# Changes to a nanobody against a Propionibacteriaceae methylase

Target methylase: MSRIIAGRAGGQRLTTPPGRLTRPTTDRVREGVFSALAAWNGTANEVPEVQLAGQAFCDLFAGSGAVALEAASRGATTVVAVDRDRCACNVMKDNSRTTRLRIEVSSQTVTAFLAQNHRVFDVVWFDPPYDLAADDMDSLILTACDGALAHNGLLVVERSRRSRDPRFPDGYESWNSRYGETVVYYAQRTGEPEVDAGREQQ

Starting nanobody (VHH): QVQLVESGGGLVQPGRSLRLSCAASGYISGGYIMAWYRQAPGKQRELVASILVGGLTYYADSVKGRFTISRDNGKNTVYLQMNSLKPEDTAVYYCNVRTRDYWGQGTQVTVSS

Backbone model:
């Protein structure tokens, strides 16, 4: 059983799609991460429904939409949720209606979404399936950081404790928190401009 | 600033192949999303293929299985291998660095019916 933890729709129950290849994010993990986001955003002392106000949020590999809907419940202004599974997308749309939380559901692969995306997000949540090849995961993370993550944005990567650490681009700092068998990595730019390796030729 | 120059277009019969090239000045391999777009007369420009940061590829459904995007980091060049060409593939093909909005001038591909 999944539910919205806090914010405008706190306590409302969510339907989950059957037959997922990845484990759903637990309430403990979601509470921990959204508390960390409020602290990172400087809004931890605000009521939950406004802690993400003004933020654009993207949930990659969204599943039932528990993360995306939690972001919307906590005041995120724009929420995009991406999953290729049509059943998961229908469940997300139903949960959006039931909770009265607006999210944009994108029914396509994360690869296709990132290949076509022109939007920039303050927070990108990345929770890929366990069977995603490590090199593909690295490519998607690098692509999200280049094409989807705001300059001062935060990437959140949810992994199993047994998985290899994700690789982040040069010029990023990262840290993590452990929640039992789950490790959540956070990554952001260090603030220094990227140096163009080719500028000396001109 | 990155400059993009496409080449390899031409007139071909249906079923034949062409290989498009996009040479980039100042391109840093693996650091940018590179894409091929096409625009047929009277139609909007459409995404054909992308090679993402780190090498993962994407293809539009209309070309999947027939076209292959690849990158040669040593030559600072991106390729589009186009096999089993159809009259519907007739278009101007553009190379693009998507996240930097750099575009080439385009190369014409004509598949005669």
């Amino acid at each position: 059983m999944s539910r919205i933890i806090a914010g405008r729709a706190g306590g409302q129950r969510l339907t989950t799609p059957p037959g997922r290849l990845t484990r759903p994010t637990t309430d403990r993990v979601r509470e921990g991460v959204f508390s960390a986001l409020a602290a990172w955003n400087g809004t931890a002392n605000e009521v939950p429904e406004v802690q993400l106000a003004g933020q654009a949020f993207c949930d990659l590999f969204a599943g039932s939409g528990a993360v995306a809907l939690e972001a919307a419940s906590r005041g995120a202004t724009t929420v995009v949720a991406v999953d290729r599974d049509r059943c998961a997308c229908n469940v997300m749309k139903d949960n959006s209606r039931t909770t009265r939380l607006r999210i944009e559901v994108s029914s396509q692969t994360v690869t296709a979404f990132l290949a076509q995306n022109h939007r920039v997000f303050d927070v990108v949540w990345f929770d890929p399936p366990y069977d995603l090849a490590a090199d593909d995961m690295d490519s998607l993370i690098l692509t999200a950081c280049d094409g989807a993550l705001a300059h001062n944005g935060l990437l959140v990567v949810e992994r199993s404790r047994r998985s290899r650490d994700p690789r982040f681009p040069d010029g990023y700092e990262s840290w993590n928190s452990r929640y039992g068998e789950t490790v959540v990595y956070y990554a952001q730019r260090t603030g220094e401009p990227e140096v163009d390796a080719g500028r000396e030729q001109q | 600033q990155v400059q993009l120059v496409e080449s390899g277009g031409g007139l071909v019969q249906p079923g034949r192949s062409l290989r498009l090239s996009c040479a980039a000045s100042g391109y840093i391999s693996g650091g940018y999303i590179m894409a091929w777009y096409r625009q047929a007369p009277g139609k909007q420009r459409e995404l054909v293929a992308s090679i993402l940061v780190g090498g993962l590829t994407y293809y539009a459904d209309s070309v999947k299985g027939r076209f292959t995007i690849s990158r040669d980091n040593g030559k600072n060049t991106v390729y589009l291998q186009m096999n089993s060409l159809k009259p519907e593939d007739t278009a101007v093909y553009y190379c693009n660095v998507r996240t930097r909005d750099y575009w080439g001038q385009g190369t014409q591909v004509t598949v005669s019916s």

The site includes two helical stretches of the target, T111 to Q116 and D136 to G147, with nearby loop residues such as N117 and H118. The nanobody approaches it with all three CDRs. Numbering is sequential along each chain and follows no antibody scheme.

All structures and binding outcomes here come from computation, and none has been measured. Each variant is built on and compared with the reference, the best design so far, which is initially the starting nanobody.

## 1. L52F

Predicted affinity after L52F is sharply reduced. In the reference, L52 of CDR2 rests against target A115 and T143, bridging the two helices. The variant has no reliable pose, so its contacts are unknown, but a rigid aromatic ring may fit this space poorly. L52 stays.

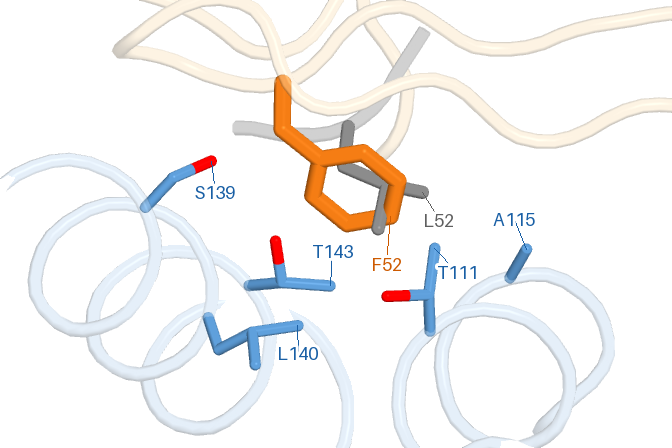
L52F beside target A115 and T143, with the old side chain gray, the new one orange and target residues blue, as in all close-ups. Here and below, any dashes link polar atoms that lie close in one sampled model; a bond that most other predictions lack is treated as absent in the text.

## 2. Y58D

The Y58D variant shows a large loss in predicted binding. The CDR2 tyrosine covers target A112 and A115, and the complex cannot be modelled with confidence once it is replaced. A short, charged aspartate is probably a poor cover for these nonpolar methyl groups. Y58 stays.

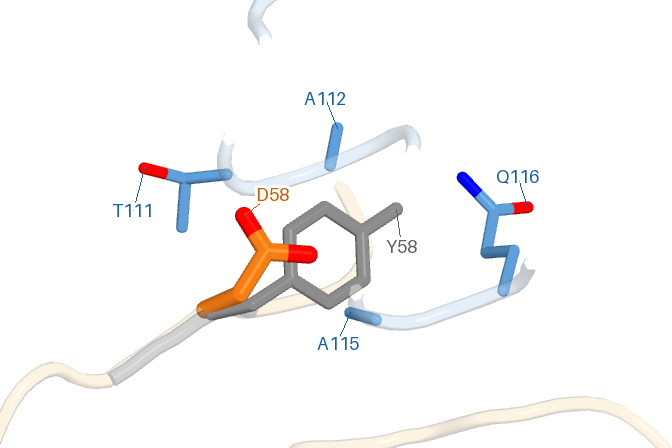
Y58D laid onto the reference pose, with target A112 and A115.

## 3. G54H

When G54H is introduced, modelled binding is greatly weakened. G54 in CDR2 only grazes target S139, and the histidine variant finds no dependable placement. The loop may need glycine's backbone freedom, or there may be no room for a ring so near the helix. The change is dropped.

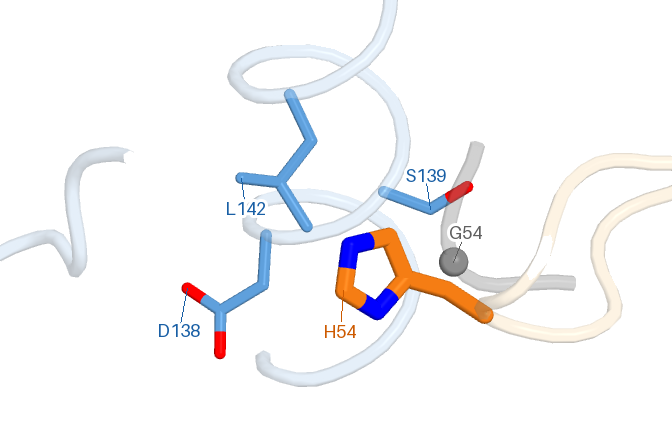
G54H laid onto the reference pose, with target D138, S139 and L142.

## 4. L52Y

Computed affinity after L52Y is far lower. Leucine's contacts with target A115 and T143 give way to an uncertain pose. Tyrosine has the bulk of phenylalanine plus a hydroxyl that needs a partner, so it plausibly meets the same fitting problem. The reference is unchanged.

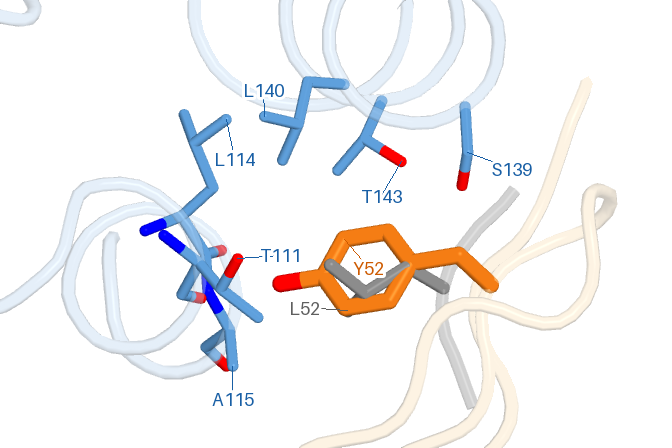
L52Y laid onto the reference pose, with target T111, A115 and T143.

## 5. G26A and L56Q

For G26A with L56Q, the prediction is a large loss, and neither change is kept. G26 in CDR1 has no lasting target contact. L56 in CDR2 lies against target D136, S139 and L140, with a backbone-mediated hydrogen bond to S139. No trustworthy pose emerges. Putting a polar amide beside L140 is a plausible cause, but an effect of A26 on CDR1 cannot be excluded.

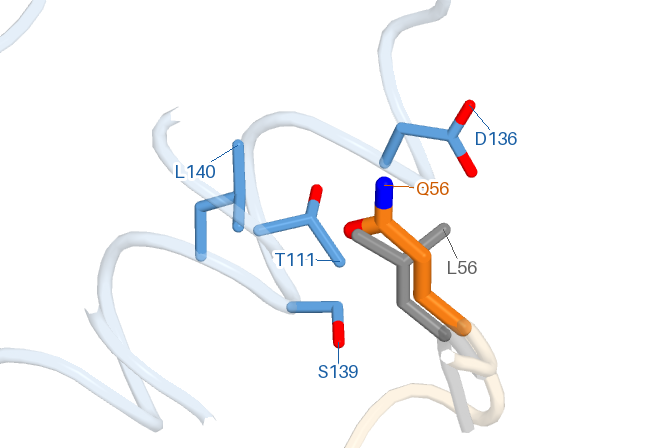
L56Q laid onto the reference pose, with target D136, S139 and L140.

## 6. L52M

With L52M in the reference, predicted binding is much weaker, and the binder's position becomes uncertain. Methionine is hydrophobic and close to leucine in size, but unbranched and more flexible. This suggests that the space by target A115 and T143 selects for shape as well as nonpolar character. L52 stays.

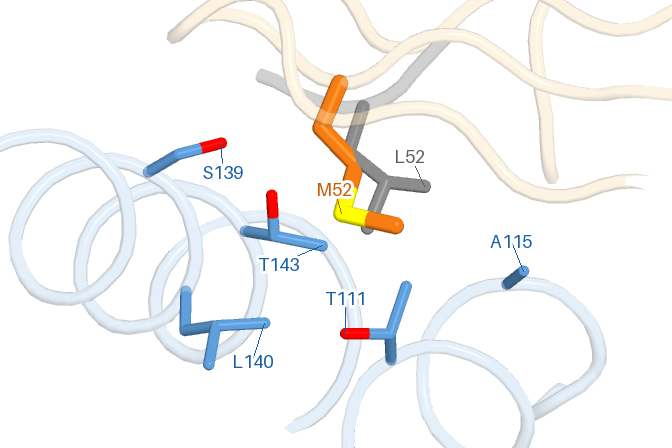
L52M laid onto the reference pose, with target A115, L140 and T143.

## 7. L56A

Expected affinity after L56A falls steeply, with no credible pose. Alanine can make the same backbone hydrogen bonds as leucine, but lacks most of the side chain that meets target D136, S139 and L140. Nonpolar bulk therefore seems to matter at this CDR2 position. The change is dropped.

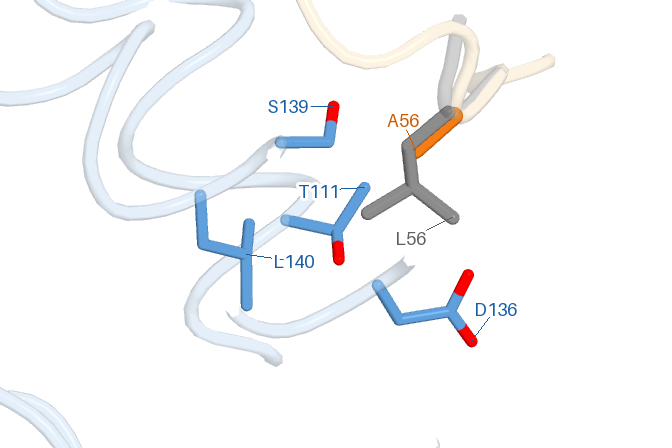
L56A laid onto the reference pose, with target D136, S139 and L140.

## 8. R98N

The R98N variant gains in predicted binding and becomes the reference. R98 in CDR3 hydrogen-bonds to the backbone of target L114, A115 and N117 and leans on H118. Asparagine keeps the bond to A115 and forms one with H118. A compact, neutral amide may serve this helix end at less cost than a long, charged side chain that must be held still.

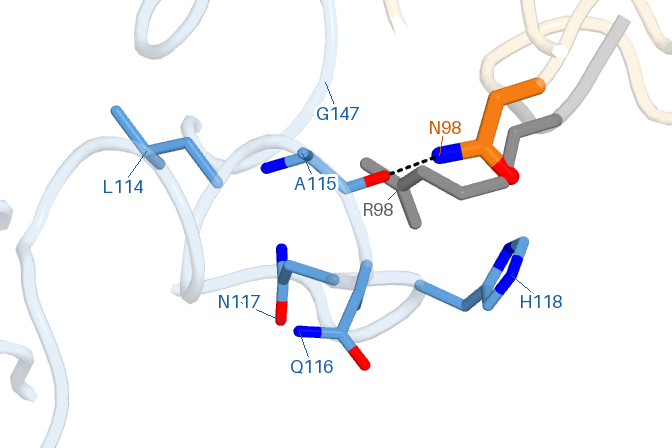
R98N with target L114, A115, N117 and H118.

## 9. Y32H and G55D

When Y32H and G55D are introduced together, modelled binding improves, and both are carried forward. In CDR1, Y32 only brushes target D146, whereas H32 sits against it and forms a hydrogen bond, a natural pairing of imidazole and carboxylate. In CDR2, D55 is as marginal to target S139 as glycine was.

Elsewhere, binder I33 gains a backbone hydrogen bond with D146, and binder R100 loses its salt bridge to that residue. Binder L56 trades its hydrogen bond to S139 for side-by-side contact. The contacts point toward H32, but this variant cannot separate the two changes.

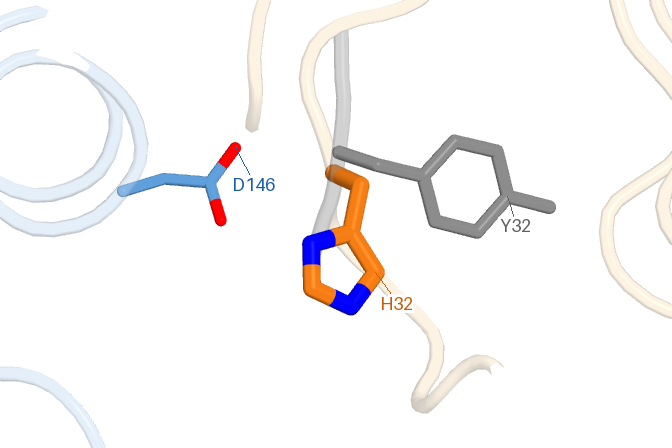
Y32H with target D146.

## 10. L56I

Predicted affinity after L56I is essentially unchanged, so L56 stays. Isoleucine still meets target S139 and L140, though not D136. Binder S50 gains contact and a hydrogen bond with target A115, while binder V53 loses its backbone bond to S139. Position 56 appears to accept either branched hydrophobe of this size.

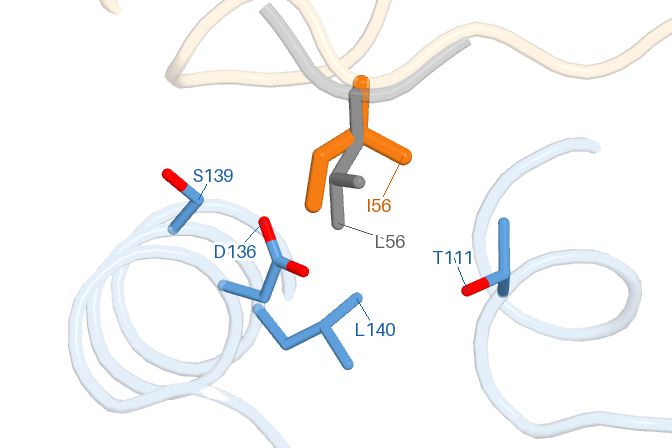
L56I with target D136, S139 and L140.

## 11. Y27V and L52S

For Y27V with L52S, the computed result is a large loss, and both are dropped. Y27 in CDR1 makes no persistent target contact, and the variant has no settled pose. A small, polar serine would probably leave a gap where L52 meets target A115 and T143, although V27 may also contribute.

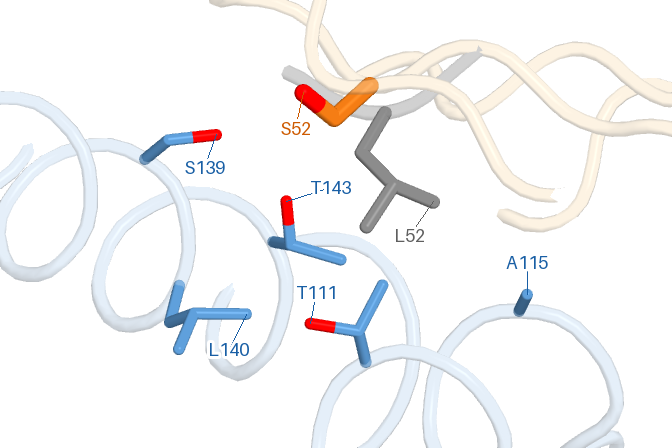
L52S laid onto the reference pose, with target A115 and T143.

## 12. N98R

When N98R restores the original arginine, predicted binding is weakened. In the current reference, N98 lies against target D146. Arginine instead hydrogen-bonds to H118 and the backbone of target A115, Q116 and N117, while binder H32 loses its close fit against D146. The richer network does not pay off, perhaps because it disturbs CDR1. N98 stays, now favored in two backgrounds.

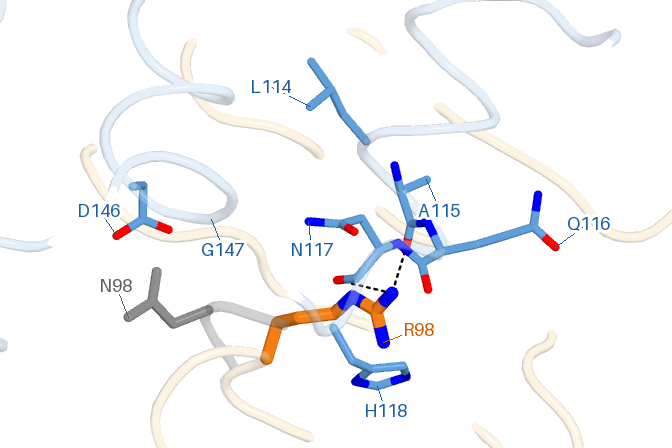
N98R with target A115, Q116, N117, H118 and D146.

## 13. L52V

Modelled affinity after L52V is drastically reduced, and no convincing pose remains. Valine is branched and nonpolar, but may be too short to span target A115 and T143. Since larger, smaller and similarly sized replacements all fare badly, the likely requirement is leucine's particular shape. L52 stays.

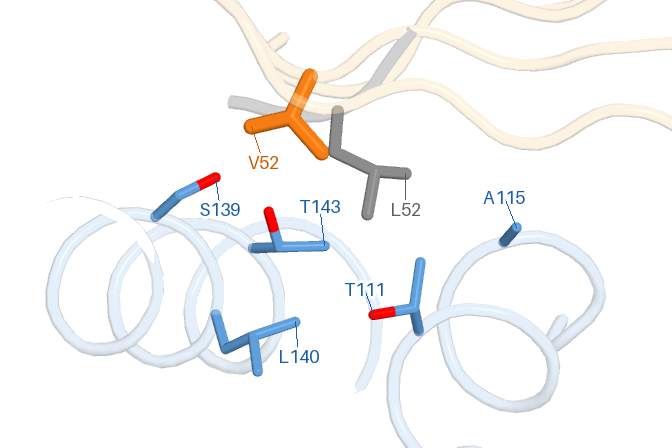
L52V laid onto the reference pose, with target A115 and T143.

## 14. R100Y

The R100Y variant shows a gain in predicted binding and becomes the reference. R100 in CDR3, no longer paired with target D146, lies against target R199, bringing like charges together. Tyrosine makes no consistent target contact in this model, so the benefit probably comes from removing repulsion.

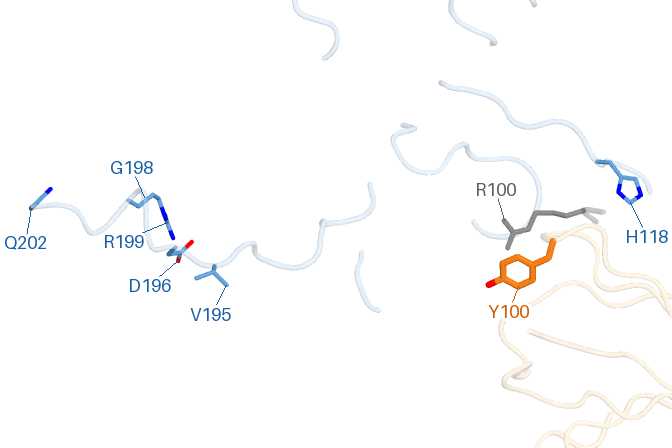
R100Y with target D196 and R199.

## 15. H32Y

When H32Y is introduced, computed binding is greatly weakened. Histidine's hydrogen bond and snug contact with target D146 shrink to a glancing touch. Binder V53 and L56 lose interactions with target S139, and new contacts, binder L56 with T111 and binder N98 with H118, do not compensate. Because D55 remains in place, this variant isolates the value of H32, which is kept.

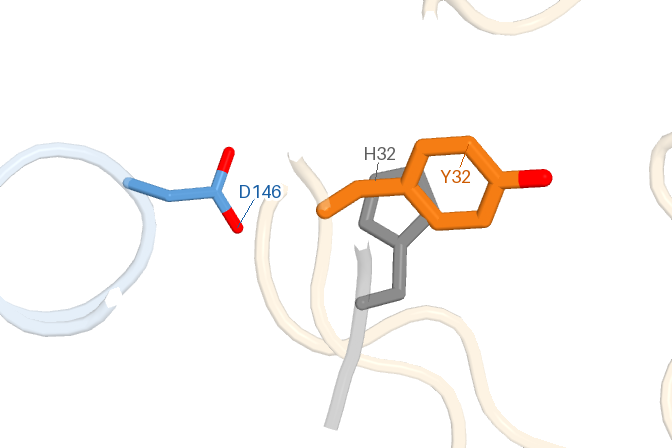
H32Y with target D146.

## 16. I33F

Expected affinity after I33F is reduced. I33 in CDR1 rests on target T143 and has a backbone hydrogen bond with D146. Phenylalanine keeps T143 and reaches target L114 and A115, but that bond disappears, as do binder H32's interactions with D146. The larger ring seems to gain surface by displacing CDR1 from the aspartate. I33 stays.

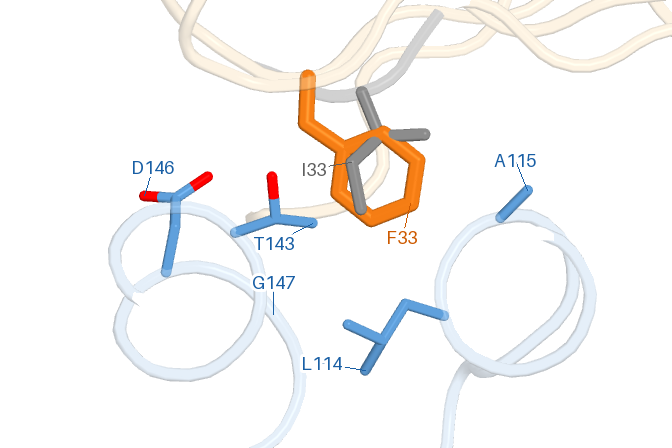
I33F with target L114, A115, T143 and D146.

## 17. H32G and T99P

For H32G with T99P, the prediction is a loss, and neither is kept. Both original residues touch and hydrogen-bond to target D146. G32 hardly reaches it, and P99 in CDR3, which cannot donate a hydrogen bond, lies against target V120 and G147 instead. Binder I33 also loses its bond to D146, while binder D101 gains one to target H118. Losing the hold on D146 probably explains the result, though each change's share is unknown.

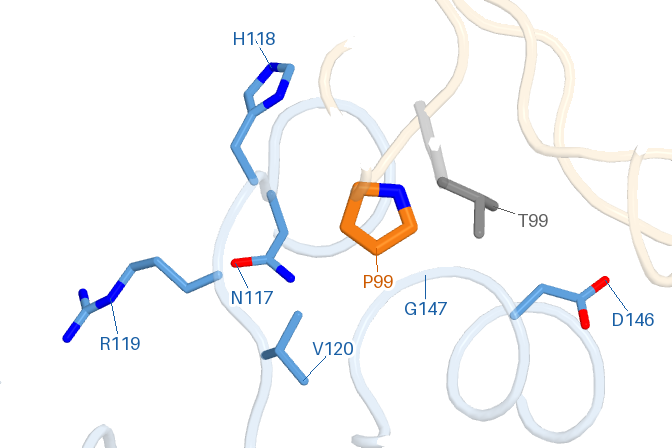
T99P with target V120, D146 and G147.

## 18. T99Y

When T99Y is introduced, predicted binding improves, and the change is kept. T99 hydrogen-bonds to the side chain and backbone of target D146. Tyrosine gives up those bonds but stays against D146 and extends to target A197 and R199. Binder N98 gains a hydrogen bond to R199, while binder V53 loses its bond to target S139. With H32 still holding D146, broader coverage of the neighboring loop appears to outweigh threonine's bonds.

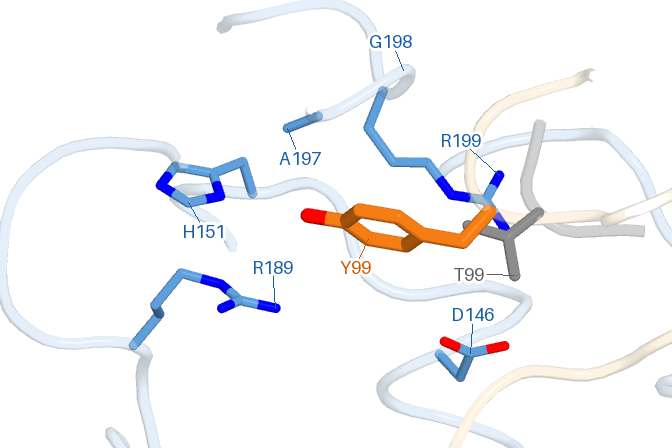
T99Y with target D146, A197 and R199.

## The final design

The best design carries Y32H, G55D, R98N, T99Y and R100Y. It is predicted to bind far better than the start, with a confidently modelled interface.

Final nanobody: QVQLVESGGGLVQPGRSLRLSCAASGYISGGHIMAWYRQAPGKQRELVASILVGDLTYYADSVKGRFTISRDNGKNTVYLQMNSLKPEDTAVYYCNVNYYDYWGQGTQVTVSS

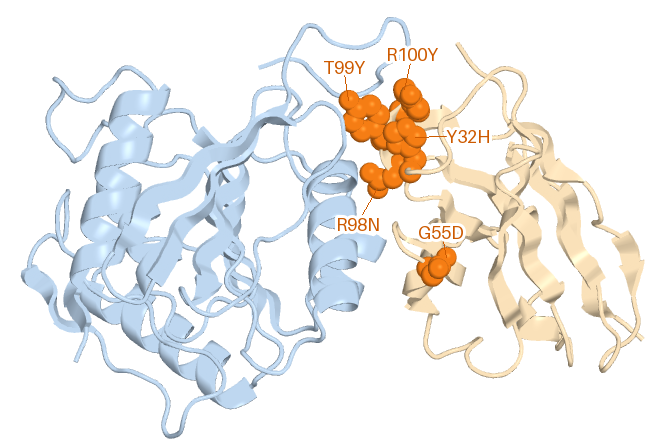
The final complex, with the target pale blue, the binder pale orange and side chains that differ from the start as orange spheres.

## What this target wants

The predictions favor a closely fitted, largely nonpolar CDR2 across the two helices. That means leucine at 52 against target A115 and T143, leucine or isoleucine at 56 against S139 and L140, and tyrosine at 58 over A112 and A115. Binder V53, never varied, lies along target L142, T143 and D146. In the final model, framework residues Y37 and L47 add contacts around target A115 to H118.

At target D146, the models favor histidine at binder position 32 as a hydrogen-bond partner, with isoleucine beside it at 33. In CDR3 they favor neutral residues. N98 hydrogen-bonds to the target's N117 backbone and R199, Y99 covers D146, A197 and R199, and Y100 ends up against D196. The contribution of binder D55 remains unresolved.

The predictions argue against replacing L52, shrinking 56 to alanine, or putting histidine at 54 or aspartate at 58. They also disfavor arginine at 98, positive charge beside target R199, and added bulk that loosens CDR1's hold on D146, even when it brings new contacts.